User: Which surface of the CARD-like caspase from Singapore grouper iridovirus does this nanobody cover?

Target, possibly one domain of the protein: MYTSNCMLKRRRTFIERSSESTVVGIIKRMQEIGVINRGEACEIMECNPTRADKARRIIDSVRKKGNCACTVFVREIMTMDQELAVLMELE

Starting nanobody: DVQLVESGGGVVQPGGSLRLSCVASGYTVSSLLLGWYRQAPGKEREKVAHIFYDGSTKYADSAKGRFTISRDESKNTVYLQMNSLRPEDTAAYYCRAIIRGSRGNYWGQGTLVTVSS

Backbone model:
């Protein structure tokens, strides 16, 4: 179980070290799983022009949605981008 | 694909030292994120140390001050120098390689370290 506070500790690393392909992929997965809805996903993708802005928006959105959302977010990072998972100390 | 072959495990007394080696093929070690993990019987595999593409390192709390991860590009090898070994360090030790962009995640077959009197 990963908490909102665990994600707060890892926030800077996620924003600074994630690739665009991982950020875009994570946003898609969070929508597919239902953590965020289509409107939220579109807003993140369209209203945040840089990779870092998108990364900031998705991790903050997930943190606000609670511990279950954070746990899903972590599992998807660990599946999608194992380098990032190591950097974020998720293992 | 990356292939990893560990060696250097054995039986050692408490307080002793061992150096584990992991020879990589398929990619140069400087282009991989490399790590050592260990698994004691009946326990989950846990991280021990990582060395990143730029040569920076990170260690688990249980390893800090006693273990050193390093690499040698000329031999395409990553090492784990283990000093001041304790019985709780007894485990199978695994080398792991991650290719940049996370397409590849590769493990060696492991080398056994036993710390006992």
């Amino acid at each position: 179980m990963y908490t909102s506070n665990c994600m707060l500790k890892r926030r800077r690393t996620f924003i600074e070290r994630s690739s665009e392909s991982t950020v875009v992929g994570i946003i898609k997965r969070m929508q597919e799983i239902g953590v965020i809805n289509r409107g939220e996903a579109c807003e993140i993708m369209e209203c945040n022009p840089t990779r870092a802005d998108k990364a900031r928006r998705i991790i903050d959105s997930v943190r606000k949605k609670g511990n279950c959302a954070c746990t899903v977010f972590v599992r998807e990072i660990m599946t999608m981008d194992q380098e990032l998972a190591v950097l974020m100390e998720l293992e | 694909d990356v292939q990893l072959v560990e060696s250097g495990g054995g039986v050692v007394q408490p307080g002793g030292s061992l150096r584990l080696s992991c020879v990589a093929s398929g990619y140069t070690v400087s282009s991989l994120l490399l790590g050592w993990y260990r698994q004691a019987p009946g326990k989950e595999r846990e991280k021990v140390a990582h060395i990143f593409y730029d040569g920076s390192t990170k260690y688990a709390d249980s390893a800090k001050g006693r273990f050193t991860i390093s690499r040698d590009e000329s031999k395409n090898t990553v090492y784990l120098q283990m000093n001041s070994l304790r019985p709780e360090d007894t485990a199978a030790y695994y080398c792991r390689a991650i290719i940049r962009g996370s397409r590849g995640n590769y493990w060696g077959q492991g080398t056994l370290v036993t710390v006992s009197s």

Expert: It covers the acidic C-terminal end, from helical Gln82, Glu83, Val86 and Leu87 to loop residues Glu89 and Glu91. All structures and outcomes here come from comparing computed models, and none is measured. Nanobody numbering is sequential, and each mutant is built on and compared with the best design so far.

User: After p.Arg96Ile in CDR3, does predicted binding go down?

Expert: Yes, it goes down. Arg96 forms a salt bridge with target Glu91 and a hydrogen bond with target Gln82. Isoleucine can supply neither, which may be why the model cannot place this mutant reliably.

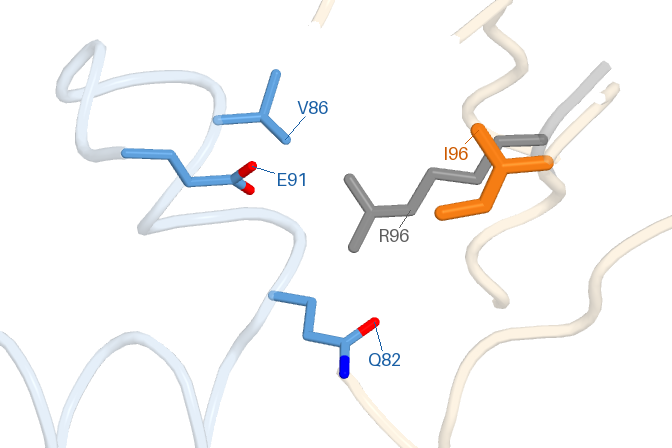
p.Arg96Ile beside Gln82, Val86 and Glu91, with the old side chain gray, the new one orange and target residues blue. Each close-up shows one of several predicted models, with close polar atoms joined by dashes; the discussion ignores those that don't recur across predictions.

User: Is predicted binding worse or better with p.Arg103Lys in CDR3?

Expert: Better, and this becomes the best design so far. Neither side chain holds a steady contact, so the effect seems indirect, perhaps a resettling of the loop. The nanobody gains a salt bridge from Lys47 to target Glu89, and hydrogen bonds from Gly101's backbone to target Glu83 and from Ser102 to target Asp81. Arg96 loses its bond to Gln82.

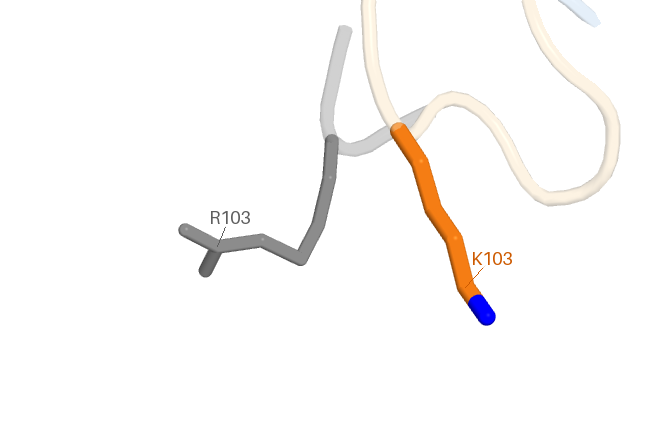
p.Arg103Lys, with no target residue near enough to draw.

User: Do p.Tyr53Pro, p.Lys58Pro and p.Ile98Leu together strengthen or weaken the modelled complex?

Expert: They weaken it greatly, leaving no dependable pose. In CDR2, Tyr53 rests against and hydrogen-bonds to target Glu83, while Lys58 pairs with target Glu89 and bonds to the backbone of target Leu87. In CDR3, Ile98 lies against Gln82 and Glu83. Prolines remove those polar groups and may distort the backbone, but the substitutions cannot be judged separately.

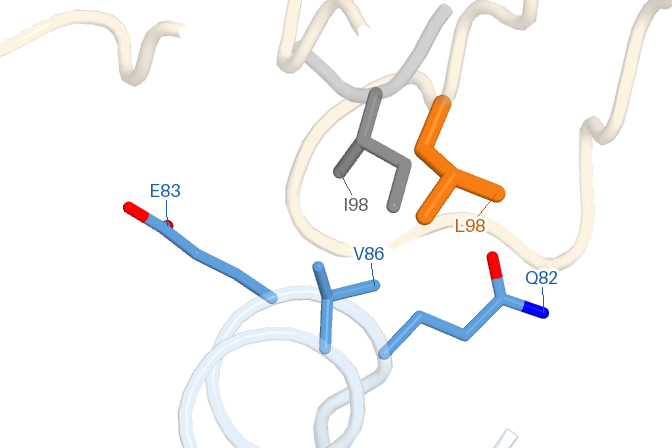
p.Ile98Leu beside target Gln82, Glu83 and Val86.

User: Does predicted binding drop after p.Leu33Met in CDR1?

Expert: Yes, it drops. Leu33 nestles against target Glu83 and Val86, whereas the mutant's placement is uncertain. Methionine is also hydrophobic, but longer and more flexible, so leucine's branched shape probably matters.

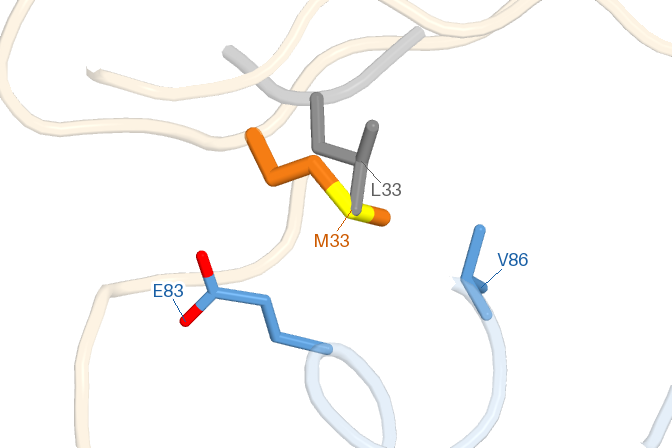
p.Leu33Met beside target Glu83 and Val86.

User: Is p.Tyr53Asp expected to make binding worse or better?

Expert: Much worse, with no convincing pose. Tyrosine offers target Glu83 both a ring to lie against and a hydrogen bond donor. Aspartate offers neither, and its negative charge may also repel the glutamate.

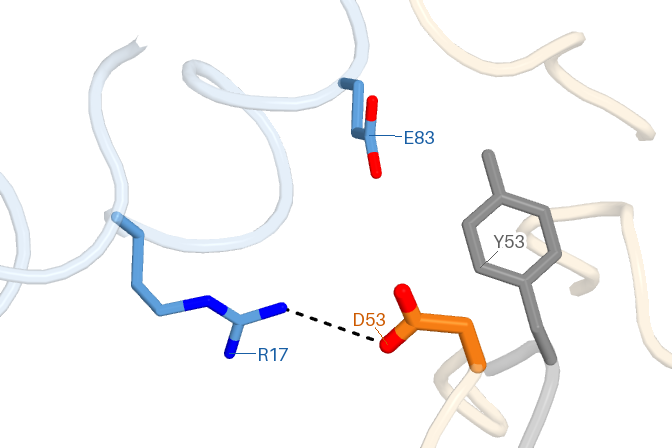
p.Tyr53Asp with target Arg17 and Glu83.

User: Does p.Arg96Phe strengthen or weaken the predicted complex?

Expert: It weakens it sharply, and no clear pose emerges. The salt bridge to target Glu91 is impossible with phenylalanine. As with isoleucine, a hydrophobic group seems a poor replacement for a positive charge here.

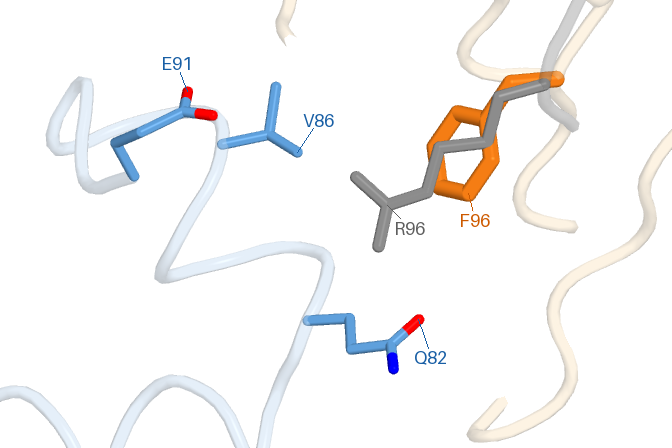
p.Arg96Phe beside target Gln82, Val86 and Glu91.

User: After p.Tyr53Lys, p.Lys58Asp and p.Arg96His, does predicted binding go down?

Expert: Yes, a long way, and the model finds no trustworthy arrangement. Lysine could pair with target Glu83 but lacks tyrosine's ring. Aspartate brings like charge toward target Glu89, and histidine, short and mostly neutral, is unlikely to keep the bridge to Glu91. Any of these could contribute.

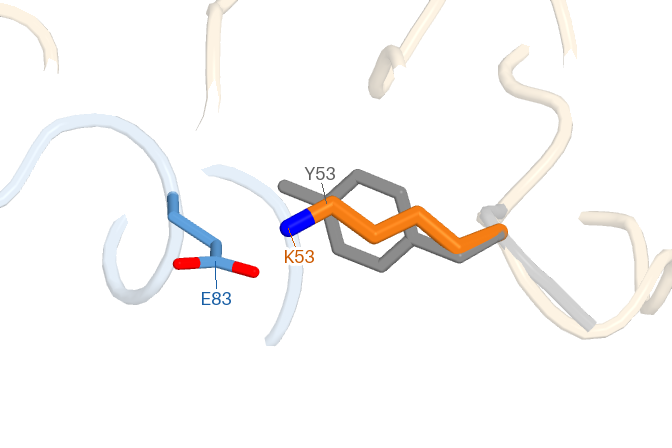
p.Tyr53Lys near target Glu83, with the mutant overlaid on the earlier design's pose.

User: Is modelled binding worse or better with p.Phe52Tyr, p.Tyr53Phe and p.Arg100Gly?

Expert: Far worse, with the pose unresolved. Phe52 in CDR2 covers target Val86 and Leu87, where an added hydroxyl may be unwelcome. Position 53 loses the hydroxyl that bonds to Glu83. Arg100 in CDR3 only grazes Glu83, but glycine removes its charge and may loosen the loop. Their separate effects are unknown.

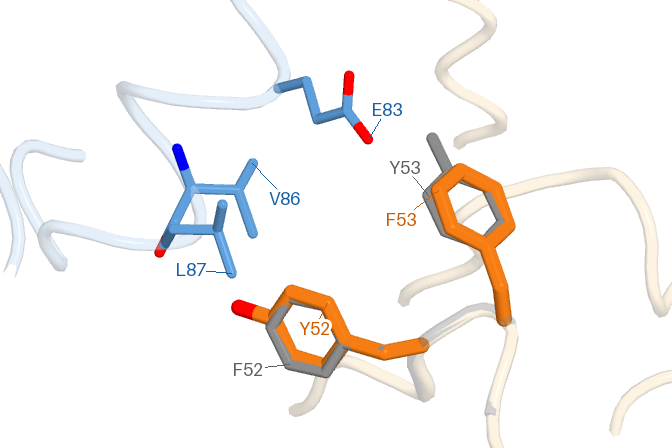
p.Phe52Tyr and p.Tyr53Phe near target Glu83, Val86 and Leu87, overlaid on the earlier design's pose.

User: Do p.Phe52Ser, p.Tyr53Trp and p.Lys58Asp strengthen or weaken the computed complex?

Expert: They weaken it severely, and the docking is unreliable. Serine is too small to cover target Val86 and Leu87, tryptophan changes the shape facing Glu83, and aspartate cannot form the salt bridge with Glu89. All are plausible causes, and none is isolated.

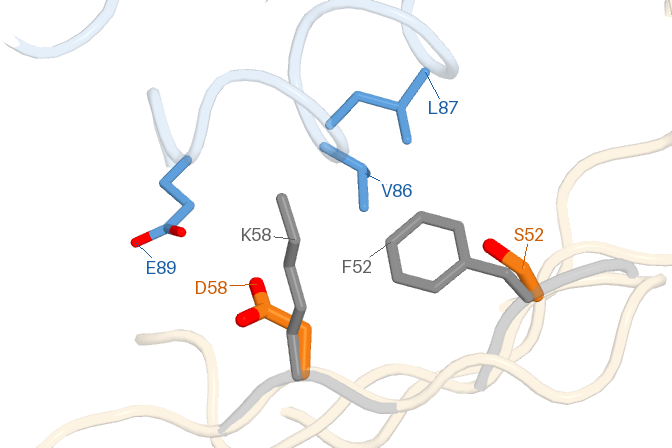
p.Lys58Asp and p.Phe52Ser near target Val86, Leu87 and Glu89, overlaid on the earlier design's pose.

User: Does predicted binding fall after p.Tyr53Lys, p.Arg96Asn and p.Asn105Asp?

Expert: Yes, steeply, again without a credible pose. The ring against target Glu83 and the charge paired with Glu91 both go. Asn105 in CDR3 only brushes target Gln82, but aspartate adds negative charge near an acidic surface. The loss belongs to the combination.

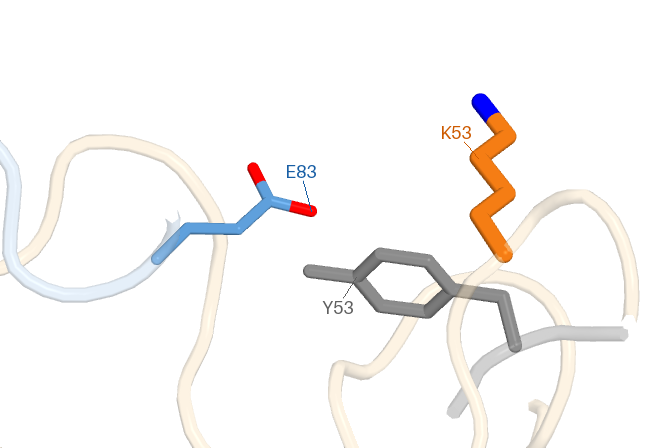
p.Tyr53Lys beside target Glu83.

User: Is predicted binding worse or better with p.Tyr53Asn?

Expert: Much worse, and the nanobody has no settled position. Asparagine is neutral, so repulsion alone cannot explain the results at this site. Both asparagine and aspartate probably lack the reach and broad surface that tyrosine presents to target Glu83.

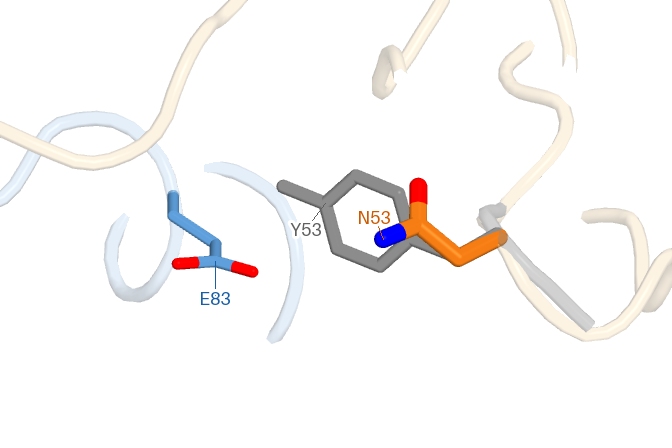
p.Tyr53Asn near target Glu83, overlaid on the earlier design's pose.

User: Does p.Asn105Ser strengthen or weaken the modelled complex?

Expert: It strengthens it, and joins Lys103 in the best design so far. Where asparagine makes only glancing contact, the smaller serine hydrogen-bonds to target Gln82, suggesting a better fit. Arg96 regains its bond to Gln82, and Lys103 now bonds to target Ser21 and lies against Asp81. In exchange, the Lys47 salt bridge, Ser102's bond to Asp81 and Leu33's contact with Glu83 disappear.

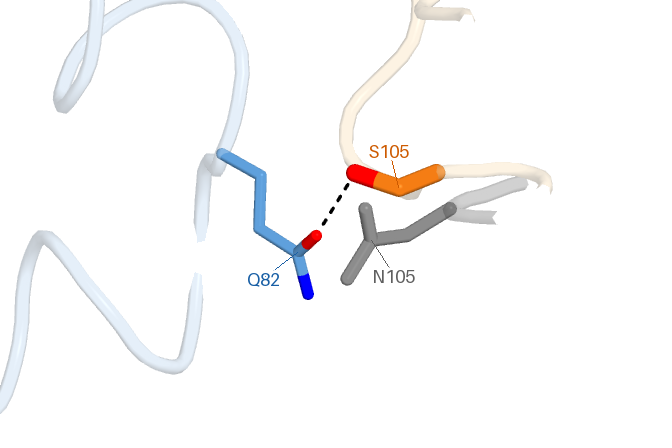
p.Asn105Ser beside target Gln82.

User: After p.Ser102Asn in CDR3, does predicted binding go down?

Expert: Yes, it goes down, so serine stays. Ser102 skims target Asp81 and Glu83. Asparagine presses against both and bonds to the backbone of target Met80, Gln82 and Glu83, while Lys47 gains contact with Glu91. However, Lys103 loses its hold on Ser21 and Asp81 and its backbone bond with Gln82. The new contacts apparently cost more at this neighbor than they bring.

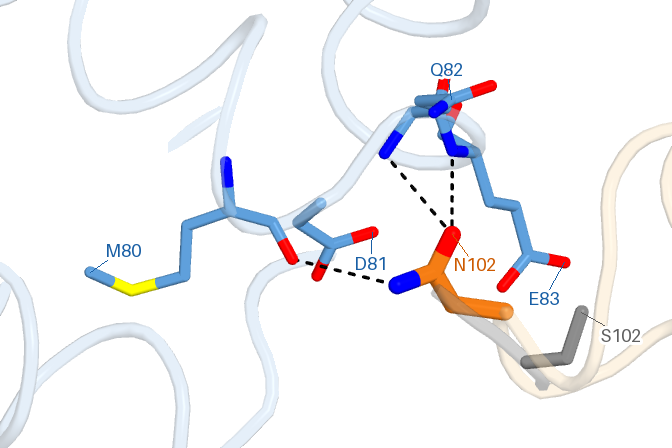
p.Ser102Asn among target Met80, Asp81, Gln82 and Glu83.

User: Is predicted binding worse or better with p.Ser31Asn, p.His50Asn and p.Lys58Arg?

Expert: Better, and all three carry forward. Position 31 in CDR1 has no stable contact either way. In CDR2, Asn50 touches target Val86 more lightly than histidine does. Arg58 keeps lysine's packing and salt bridge with Glu89 and restores the bond to Leu87's backbone, which Lys58 no longer makes at this stage. Arginine's broad, charged tip could serve both partners, though its own share of the gain is untested.

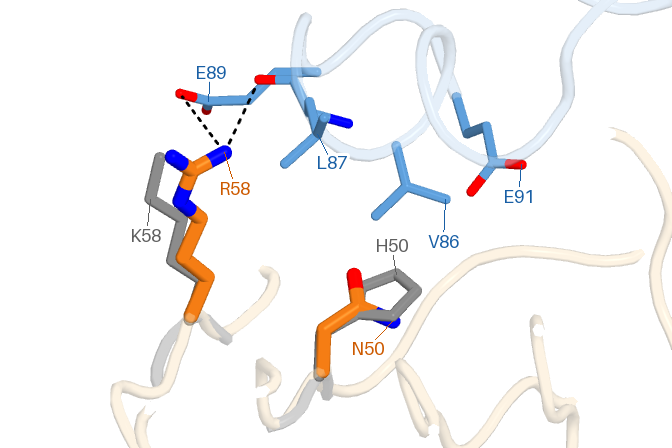
p.Lys58Arg and p.His50Asn beside target Val86, Leu87, Glu89 and Glu91.

User: Does p.Gly104Ser in CDR3 strengthen or weaken the predicted complex?

Expert: It does neither to any clear degree, so glycine stays. Both residues only just reach target Gln82. Ser105 gains a backbone hydrogen bond to Gln82, without an evident benefit.

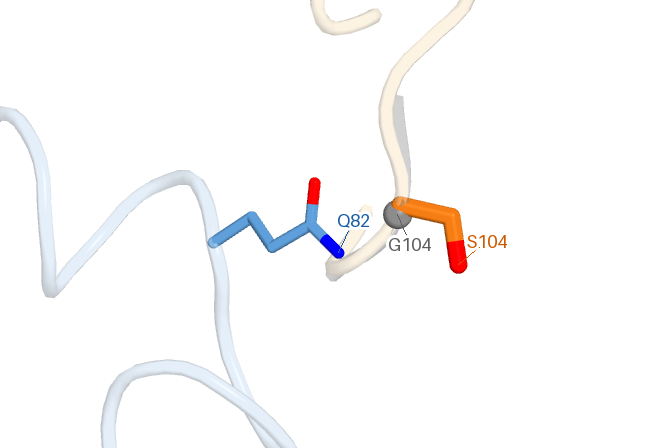
p.Gly104Ser beside target Gln82.

User: Does modelled binding go down after p.Leu33Asn?

Expert: Yes, by a lot. Asparagine gains a hydrogen bond to target Glu83 but gives up leucine's packing against Val86, and Tyr53 loses its own bond to Glu83. Together with the methionine result, this suggests the site needs both hydrophobic character and the appropriate shape.

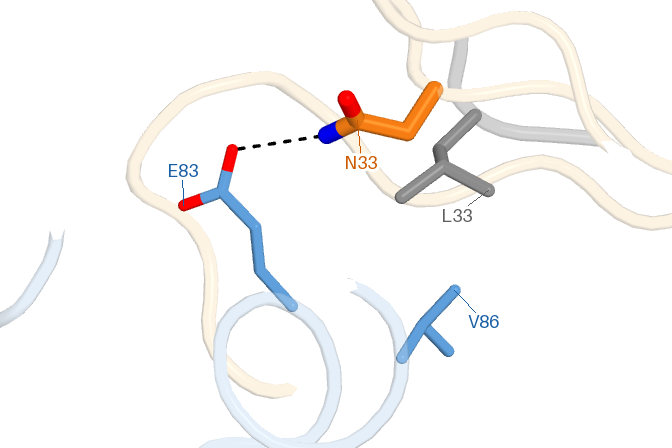
p.Leu33Asn beside target Glu83 and Val86.

User: Which design is best overall?

Expert: The one carrying p.Ser31Asn, p.His50Asn, p.Lys58Arg, p.Arg103Lys and p.Asn105Ser. It is predicted to bind far better than the start, although confidence in its interface is moderate.

Final nanobody: DVQLVESGGGVVQPGGSLRLSCVASGYTVSNLLLGWYRQAPGKEREKVANIFYDGSTRYADSAKGRFTISRDESKNTVYLQMNSLRPEDTAAYYCRAIIRGSKGSYWGQGTLVTVSS

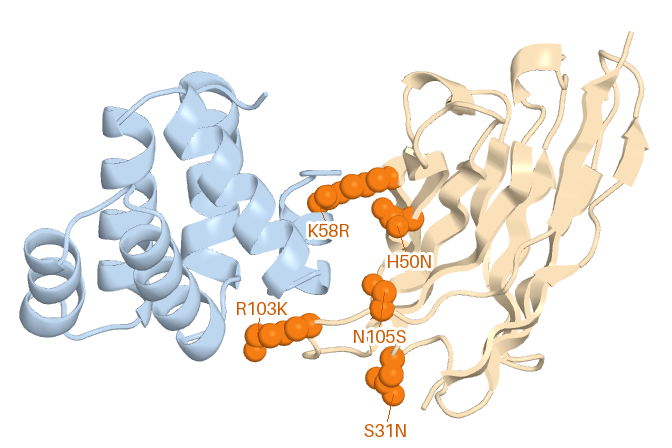
The whole final complex, with the target pale blue, the nanobody pale orange and side chains differing from the start as orange spheres.

User: What does this target want from a binder?

Expert: The predictions favor a hydrophobic center ringed by positive charges and hydrogen bond donors. Nanobody Leu33 covers target Val86, and Phe52 covers Val86 and Leu87. Each nearby target glutamate has partners: Glu83 takes Tyr53's ring and hydroxyl and Gly101's backbone, Glu89 takes Arg58, and Glu91 takes Arg96 and framework Tyr37.

Around target Gln82, they favor a CDR3 with Ile98 for packing, a small hydroxyl at 105, and Lys103 positioned to reach target Ser21 and Asp81.

They disfavor hydrophobic replacements for Arg96, short polar residues at 53, and a longer or polar side chain at 33. Prolines or a reversed charge in CDR2 also look risky, though that evidence comes only from combined substitutions. Extra hydrogen bonds are best avoided when they displace a neighbor's contacts, as asparagine appears to do at 33 and 102.